Fitting an antibody to the UPF0434 protein KS4_02200

How can one binding surface satisfy oily and charged side chains that sit side by side? That is the problem posed by the UPF0434 protein KS4_02200 from Planctomycetota, where a short helix and nearby loops mix the two. Covering hydrophobic groups is generally favorable, but burying a charge without a partner is costly. All structures and binding effects described here come from computation, and none has been measured.

The target sequence is: MKKTLDPKFLDILVCPITRSKLTMENNHLISQAGGLKYPIRDGIPILLAEQAVMPAEYKSLDDFKAKNNSIIPKII

The starting antibody Fv is: VH: EVKLLESGGGLVQPGGSQKLSCAASGFTLSKYWMSWVRQAPGKGLEWIGEISKDGSIINYTPSLKDKFIISRDNAKNTLYLQMSKVRSEDTALYYCARSYIGDLDYWGQGTTLTVSS VL: DIVMTQAAFSNPVTLGTSASISCRSSKSVSLIPNIILLYWYLQKPGQSPQLLIYQLSNRASGVPDRFSSSGSGTDFTLRISRVEAEDVGVYYCAQLLGTPRTFGGGTKLEIK

Predicted starting complex, target first:
């Protein structure tokens, strides 16, 4: 038996790095801005910055942030 | 102004069928998940089920899923509840409600279904 | 199914004093640690339910700040400070983590 995330929750959840909406693909959530991936384990979304998987063209989270500053919100 | 108006209630014989409607105004139905909730006389709220924005996902309370069918017609801004094989315990006030970010933020006034004994 | 449990009646309260309404869930209703899918609704006499609190502690639009909600684990409390006559009605807690979504049995607030 496999637990999945209820799709209704996609309206609630946001990417912890970009604050963009998330889409669900297989057993991951993908940020609409930046394409960051987060695992879903036992139906629980692991929305932590340190758990983000970068698209392959980025070497690290810092590399991603440096190249994508415009989609990372600032705290005012 | 956001409004939801249920209709189609009334008196029904046991074993019969009924279709309830929920007319939405003041917002675009297709942008929201929608729910049906009922309340038997003198009793609490019972969640019946919900339907996704485009109708592709429909969830029910398990004991009700073989009796009730939720549907929507987004072109008519209308939500439906088809009931079959009704029994006296289905006598209730039936509400539709809009879901915004997981909550039920607007409710209709309800329509009463009475199943004769 | 996640069962939501409430007492049917609150202790009657004097106008202007505080009231508390308890709700217990049979399982956690946390989606992630900072998003708890616990909701409060008020049904005033003869009216449809209205949303008071969403996601544990956020007041819905137009709800006075004398309403507050808190909780941890499976125990939740709605607190009403300075109770007014218009607060009379039945208060329902609800969870939206599990399918089916479920309501508590409702707690009737009474003024003495």
């Amino acid at each position: 038996m496999k637990k999945t995330l209820d799709p209704k929750f996609l309206d609630i959840l946001v990417c912890p790095i970009t604050r963009s909406k998330l889409t669900m693909e297989n057993n991951h959530l993908i940020s609409q801005a930046g394409g960051l991936k987060y695992p879903i384990r036992d139906g629980i979304p692991i929305l932590l910055a340190e758990q983000a998987v970068m698209p392959a063209e980025y070497k690290s989270l810092d590399d991603f942030k440096a190249k994508n500053n415009s989609i990372i919100p600032k705290i005012i | 102004e956001v409004k939801l108006l249920e209709s189609g209630g009334g008196l029904v014989q046991p074993g019969g069928s009924q279709k309830l409607s929920c007319a939405a105004s003041g917002f675009t139905l297709s942008k929201y998940w929608m729910s049906w909730v009922r309340q038997a006389p003198g009793k609490g709220l019972e969640w019946i089920g919900e339907i996704s924005k485009d109708g592709s996902i429909i969830n029910y309370t398990p004991s009700l899923k073989d009796k009730f069918i939720i549907s929507r017609d987004n072109a008519k801004n209308t939500l439906y509840l088809q009931m079959s094989k009704v029994r006296s315990e289905d006598t209730a006030l039936y509400y539709c409600a809009r879901s915004y970010i997981g909550d039920l933020d607007y409710w209709g006034q309800g329509t009463t279904l009475t199943v004769s004994s | 199914d996640i069962v939501m449990t409430q007492a049917a009646f609150s202790n009657p309260v004097t106008l202007g004093t505080s009231a508390s309404i308890s709700c217990r869930s049979s399982k956690s209703v946390s989606l992630i640690p900072n998003i708890i899918l616990l909701y409060w609704y008020l049904q005033k006499p003869g009216q449809s339910p209205q949303l008071l609190i969403y996601q544990l502690s956020n007041r819905a639009s137009g709800v006075p700040d004398r309403f507050s909600s808190s909780g941890s684990g499976t125990d939740f409390t709605l607190r009403i400070s300075r109770v007014e006559a218009e607060d009379v009605g039945v208060y329902y807690c609800a969870q939206l983590l599990g399918t089916p979504r479920t309501f508590g049995g409702g707690t009737k607030l009474e003024i003495k």

Numbering runs sequentially along each chain and follows no antibody scheme. Binder residues are marked heavy-chain or light-chain, and unmarked residues belong to the target.

In the starting model, light-chain leucines and isoleucines cover Phe9, Ile12, Leu13 and Pro45, while heavy-chain Trp33 rests against Pro7 and Lys8. Salt bridges join heavy-chain Glu50 to Lys8, heavy-chain Lys53 to Asp11, and light-chain Arg101 to Asp6. Each mutant is made from the current lead, initially this design, and compared with it.

How does heavy-chain I101L compare with the current lead? It is predicted to bind comparably, so the lead stays. This CDR-H3 side chain shifts from Ile12 to Asp11. Leucine matches isoleucine in size and oiliness, and the change of neighbor appears to matter little.

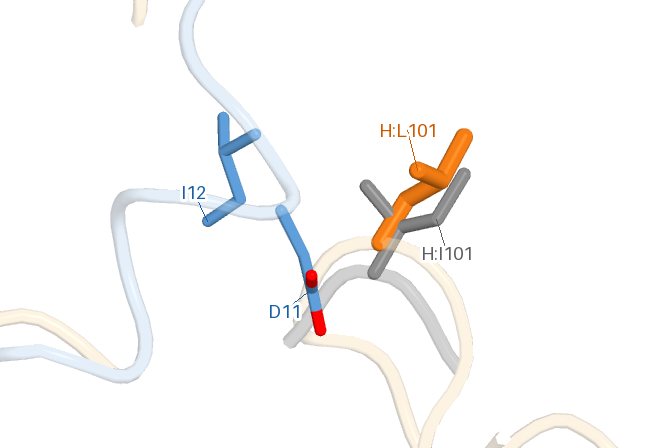
Heavy-chain I101L near Asp11 and Ile12, with the old side chain gray, the new one orange and target residues blue. Dashes in these pictures mark polar contacts in a single prediction; only those that persist from model to model count as bonds in the text.

Does light-chain I32T bind less or more avidly? About equally, by prediction, and it is not kept. Threonine touches Pro45 from CDR-L1 just as isoleucine does, suggesting that this spot accepts a smaller, more polar side chain.

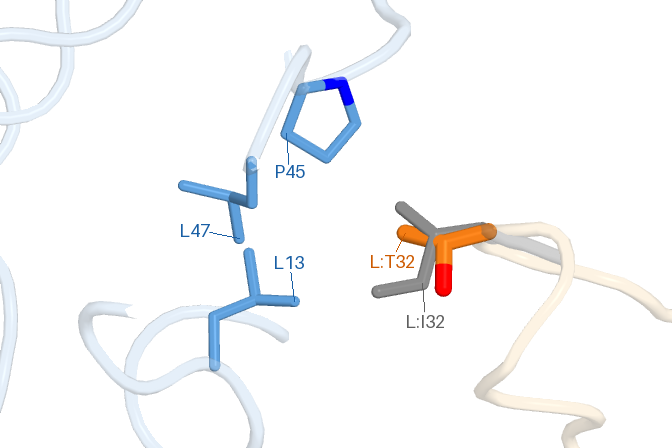
Light-chain I32T with Leu13, Pro45 and Leu47.

Is heavy-chain G102V with light-chain L56A beneficial, detrimental or neutral? The pair is computed to be neutral, leaving the lead unchanged. In CDR-H3, glycine only grazes Lys8 and Ile12, whereas valine lies against Phe9 and Ile12. Heavy-chain Ile101 gains Asp11, but heavy-chain Trp33 loses Pro7. Light-chain position 56, in CDR-L2, makes no lasting contact either way. The separate effects of the mutations cannot be read from this mutant.

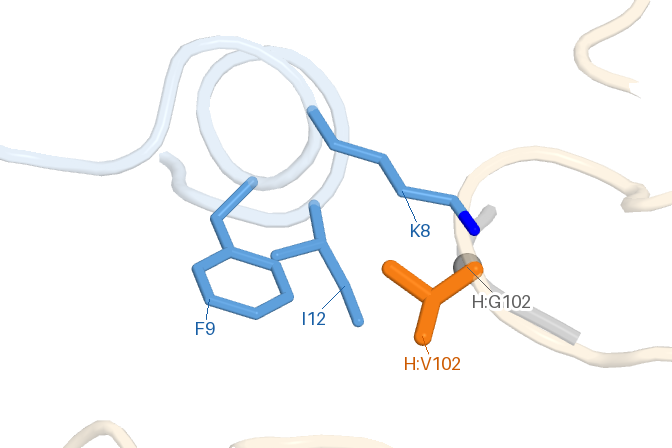
Heavy-chain G102V with Lys8, Phe9 and Ile12.

How does binding fare after light-chain L37W? It is predicted to be far worse, and the mutation is dropped. The CDR-L1 leucine sits against Phe9 and Ile12, and with tryptophan the complex cannot be modelled reliably. The large indole ring probably does not fit the space.

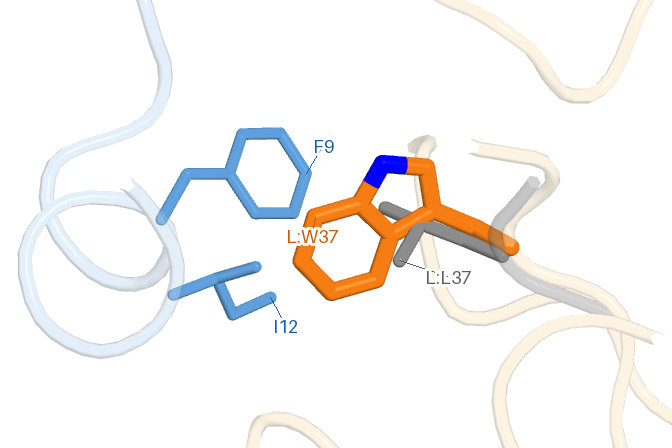
Light-chain L37W laid onto the earlier design's pose, with Phe9 and Ile12.

Does heavy-chain I101K with light-chain S30A bind less or more avidly? More avidly, according to the prediction, and this mutant becomes the current lead. Lysine only brushes Asp11 and Ile12, giving up isoleucine's firmer contact with Ile12, while light-chain Leu96 now meets Lys8. Light-chain position 30, in CDR-L1, has no consistent target contact before or after. A positive charge near Asp11 may help, but no salt bridge appears, and neither mutation can be credited alone.

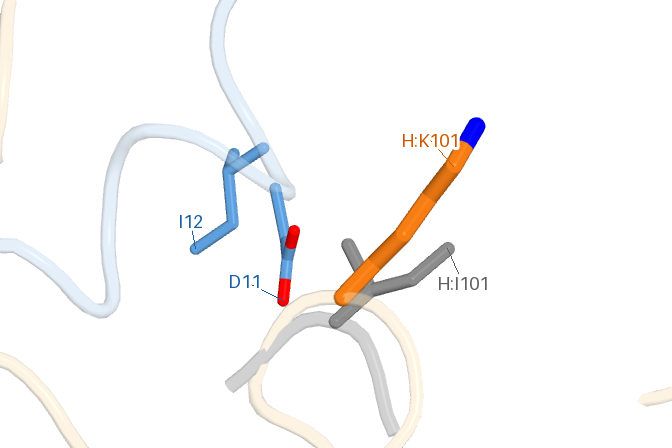
Heavy-chain I101K with Asp11 and Ile12.

Which word fits heavy-chain G102E: beneficial, detrimental or neutral? Neutral is the prediction, and glycine stays. Glutamate makes no lasting target contact, although heavy-chain Tyr100 now touches Asp11 and heavy-chain Asp103 forms a salt bridge with Lys8. These additions bring no evident net gain.

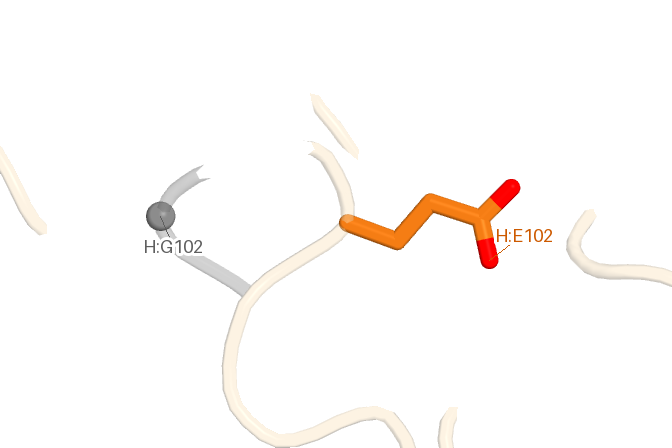
Heavy-chain G102E with the old binder laid onto the new pose, and no target residue close enough to draw.

How does heavy-chain G102V alone compare with the current lead? It is predicted to bind better and is carried forward. Valine nestles against Lys8, Phe9 and Ile12, plausibly filling space that glycine leaves empty. Heavy-chain Lys101 and light-chain Leu31 also settle against Ile12, while light-chain Ile35 loses Ile12 and light-chain Leu96 loses Lys8. The same valine appeared in a neutral mutant earlier, so either the accompanying light-chain L56A or the different starting sequence may have hidden its value.

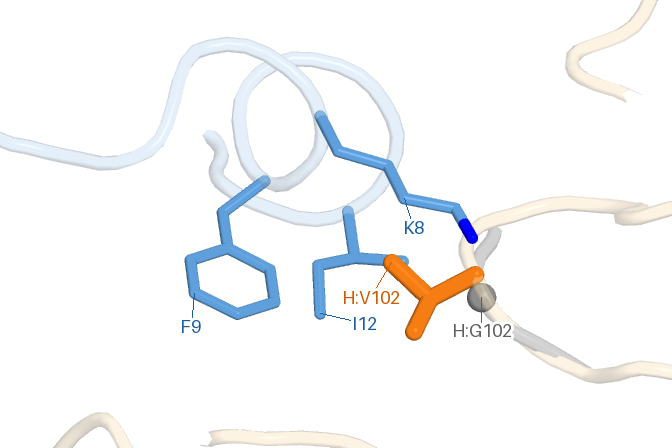
Heavy-chain G102V with Lys8, Phe9 and Ile12.

Is binding less or more avid with heavy-chain W33D and V102W together? Far less avid in the computation, so both are discarded. No dependable arrangement of the complex emerges. Aspartate removes the CDR-H1 aromatic surface beside Lys8, and the new tryptophan may crowd the space valine occupies among Lys8, Phe9 and Ile12. Either change, or both, could be responsible.

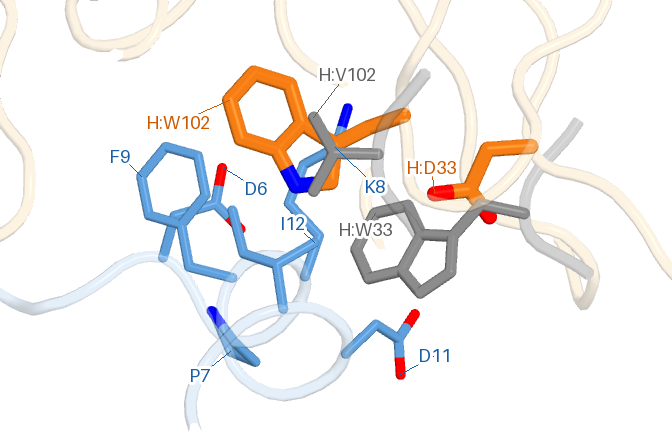
Heavy-chain V102W and W33D with Asp6, Pro7, Lys8, Phe9, Asp11 and Ile12.

Is light-chain Q55W with L97M beneficial, detrimental or neutral? It is predicted to be neutral, and the lead stands. In CDR-L2, tryptophan leans on Ile12, which glutamine scarcely reaches. In CDR-L3, methionine preserves leucine's hydrophobic contact with Phe9. Heavy-chain Trp33 also regains Pro7, yet the extra contact does not translate into a better design.

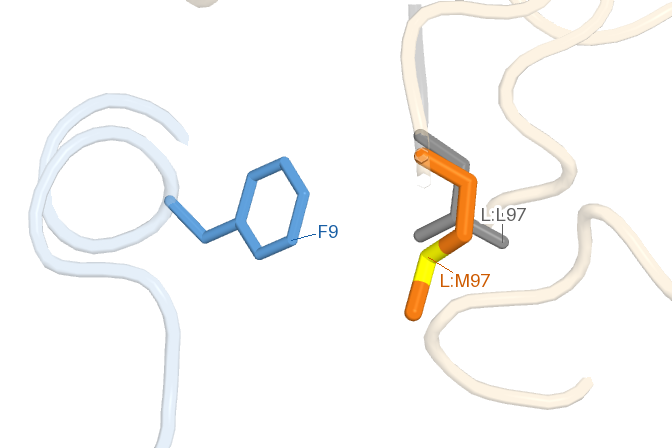
Light-chain L97M with Phe9.

How does the binder compare after heavy-chain K53S and light-chain L31G? Its modelled binding is far worse, and neither mutation is kept. Serine cannot form the CDR-H2 lysine's salt bridge with Asp11, and glycine removes the CDR-L1 side chain covering Phe9, Ile12 and Leu13. The mutant finds no trustworthy position on the target, and the two losses cannot be separated here.

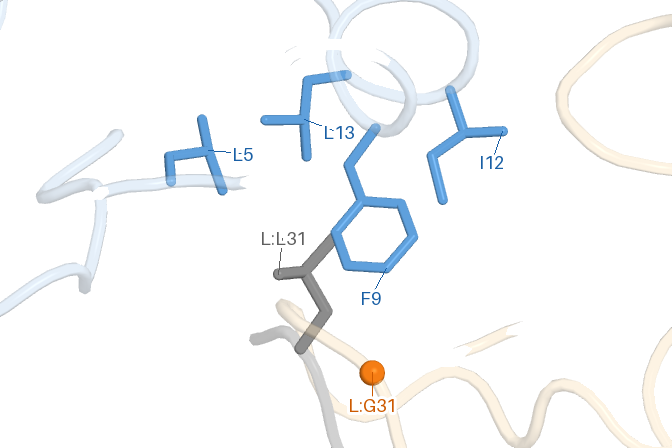
Light-chain L31G with Leu5, Phe9, Ile12 and Leu13.

Does light-chain I32F bind less or more avidly? Less avidly, by prediction, so isoleucine remains. Phenylalanine reaches beyond Pro45 to Leu13 and Leu47, but light-chain Leu31 loses its hold on Leu13. Since the smaller threonine is tolerated here, the likely trouble is a bulky ring displacing a useful neighbor.

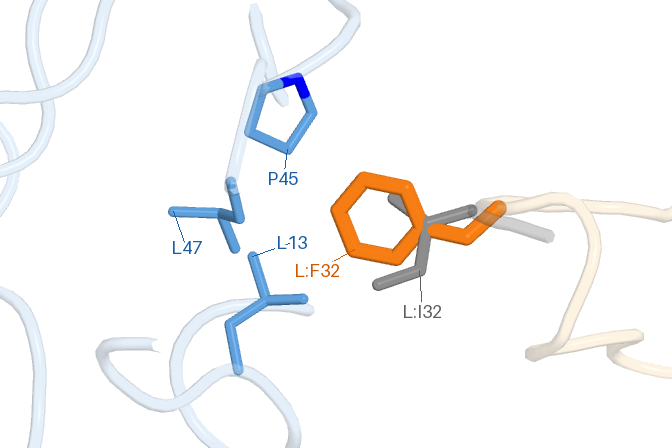
Light-chain I32F with Leu13, Pro45 and Leu47.

Which word describes heavy-chain D103A: beneficial, detrimental or neutral? Beneficial, in the prediction, making this mutant the current lead. Neither side chain holds a lasting target contact in this comparison. Heavy-chain Trp33 gains Pro7, and light-chain Leu31 loses Ile12. These shifts do not explain the gain, which might reflect the altered charge or shape of CDR-H3.

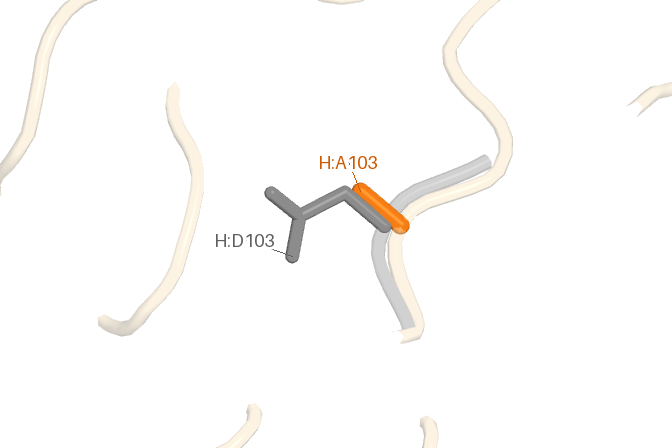
Heavy-chain D103A, with no target residue close enough to draw.

How does light-chain L31T compare with the current lead? It is expected to bind far worse and is set aside. Leucine spans Phe9 and Leu13, whereas the threonine mutant yields no reliable model of the complex. This single change suggests a need for leucine's reach and hydrophobicity, consistent with the earlier mutant carrying glycine here.

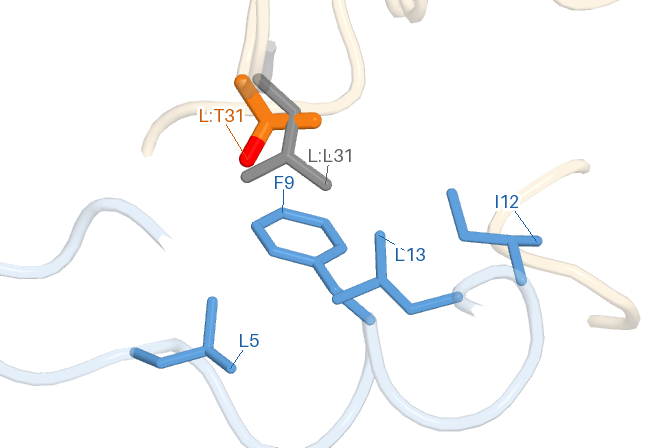
Light-chain L31T laid onto the earlier design's pose, with Leu5, Phe9, Ile12 and Leu13.

Does heavy-chain K101H with light-chain L96D bind less or more avidly? The computed answer is less avidly, so the lead is unchanged. Histidine keeps lysine's contact with Ile12 and adds Asp11. In CDR-L3, aspartate trades leucine's faint touch on Phe9 for a salt bridge with Lys8, against which heavy-chain Glu50 now also presses. However, heavy-chain Ser99 loses its hydrogen bond to Lys8, light-chain Leu97 leaves Phe9, and light-chain Arg101 loses its salt bridge with Asp6. The disruption seems to outweigh the gains, though neither mutation is tested alone.

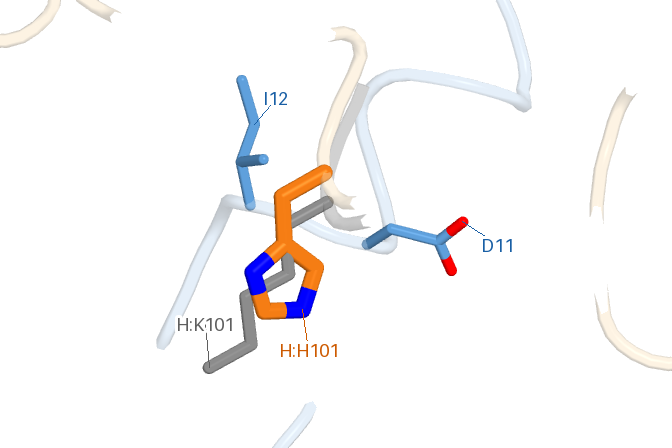
Heavy-chain K101H with Asp11 and Ile12.

Is heavy-chain S99D beneficial, detrimental or neutral? It is predicted to be neutral and is not adopted. This CDR-H3 position exchanges a hydrogen bond to Lys8 for close contact and a salt bridge, while heavy-chain Trp33 loses Pro7. Lys8 already pairs with heavy-chain Glu50, so another acid may add little.

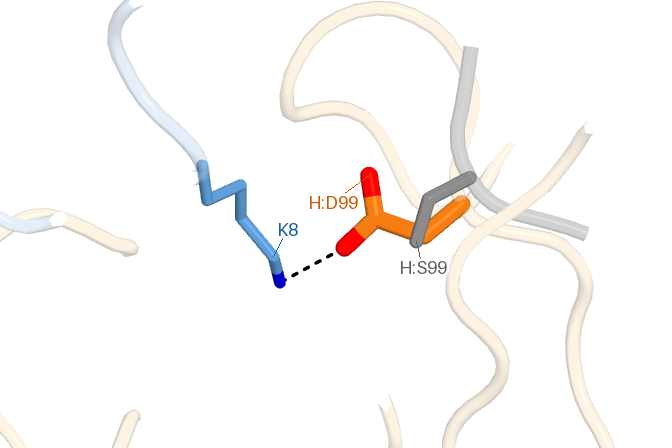
Heavy-chain S99D with Lys8.

Which design is best overall? It carries heavy-chain I101K, G102V and D103A with light-chain S30A. It is predicted to bind far better than the starting design, with moderate confidence in the modelled interface.

Its sequence is: VH: EVKLLESGGGLVQPGGSQKLSCAASGFTLSKYWMSWVRQAPGKGLEWIGEISKDGSIINYTPSLKDKFIISRDNAKNTLYLQMSKVRSEDTALYYCARSYKVALDYWGQGTTLTVSS VL: DIVMTQAAFSNPVTLGTSASISCRSSKSVALIPNIILLYWYLQKPGQSPQLLIYQLSNRASGVPDRFSSSGSGTDFTLRISRVEAEDVGVYYCAQLLGTPRTFGGGTKLEIK

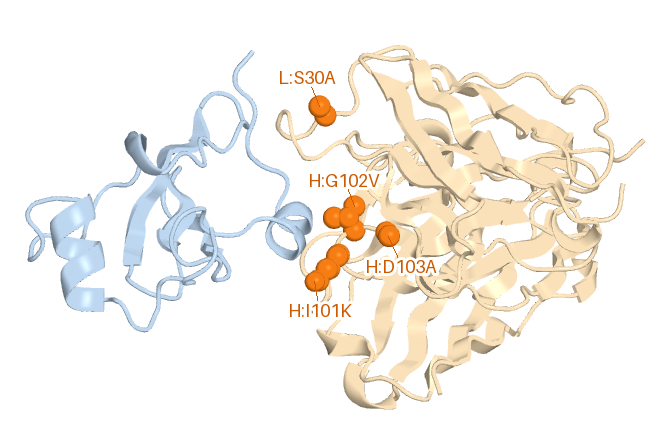
The whole final complex, with the target pale blue, the binder pale orange and side chains that differ from the start as orange spheres.

What does this target want from a binder? The predictions favor well-fitted aliphatic side chains around Phe9, Ile12 and Leu13: leucine at light-chain positions 31 and 37, and valine at heavy-chain position 102. Light-chain Leu97 also covers Phe9, and methionine appears acceptable there. Light-chain position 32 suits isoleucine or threonine beside Pro45. The favored design also has heavy-chain Lys101 against Ile12 and alanine at heavy-chain position 103 and light-chain position 30, although only heavy-chain D103A is shown to help by itself.

Around this core, the model retains heavy-chain Trp33 and Ile57 against Pro7, heavy-chain Glu50 and Ser99 as polar partners for Lys8, heavy-chain Lys53 for Asp11, and light-chain Arg101 for Asp6, though their individual worth is mostly untested. The predictions argue against shrinking light-chain Leu31 or placing bulky rings at light-chain positions 32 and 37, and they show no reward for surrounding Lys8 with more acids.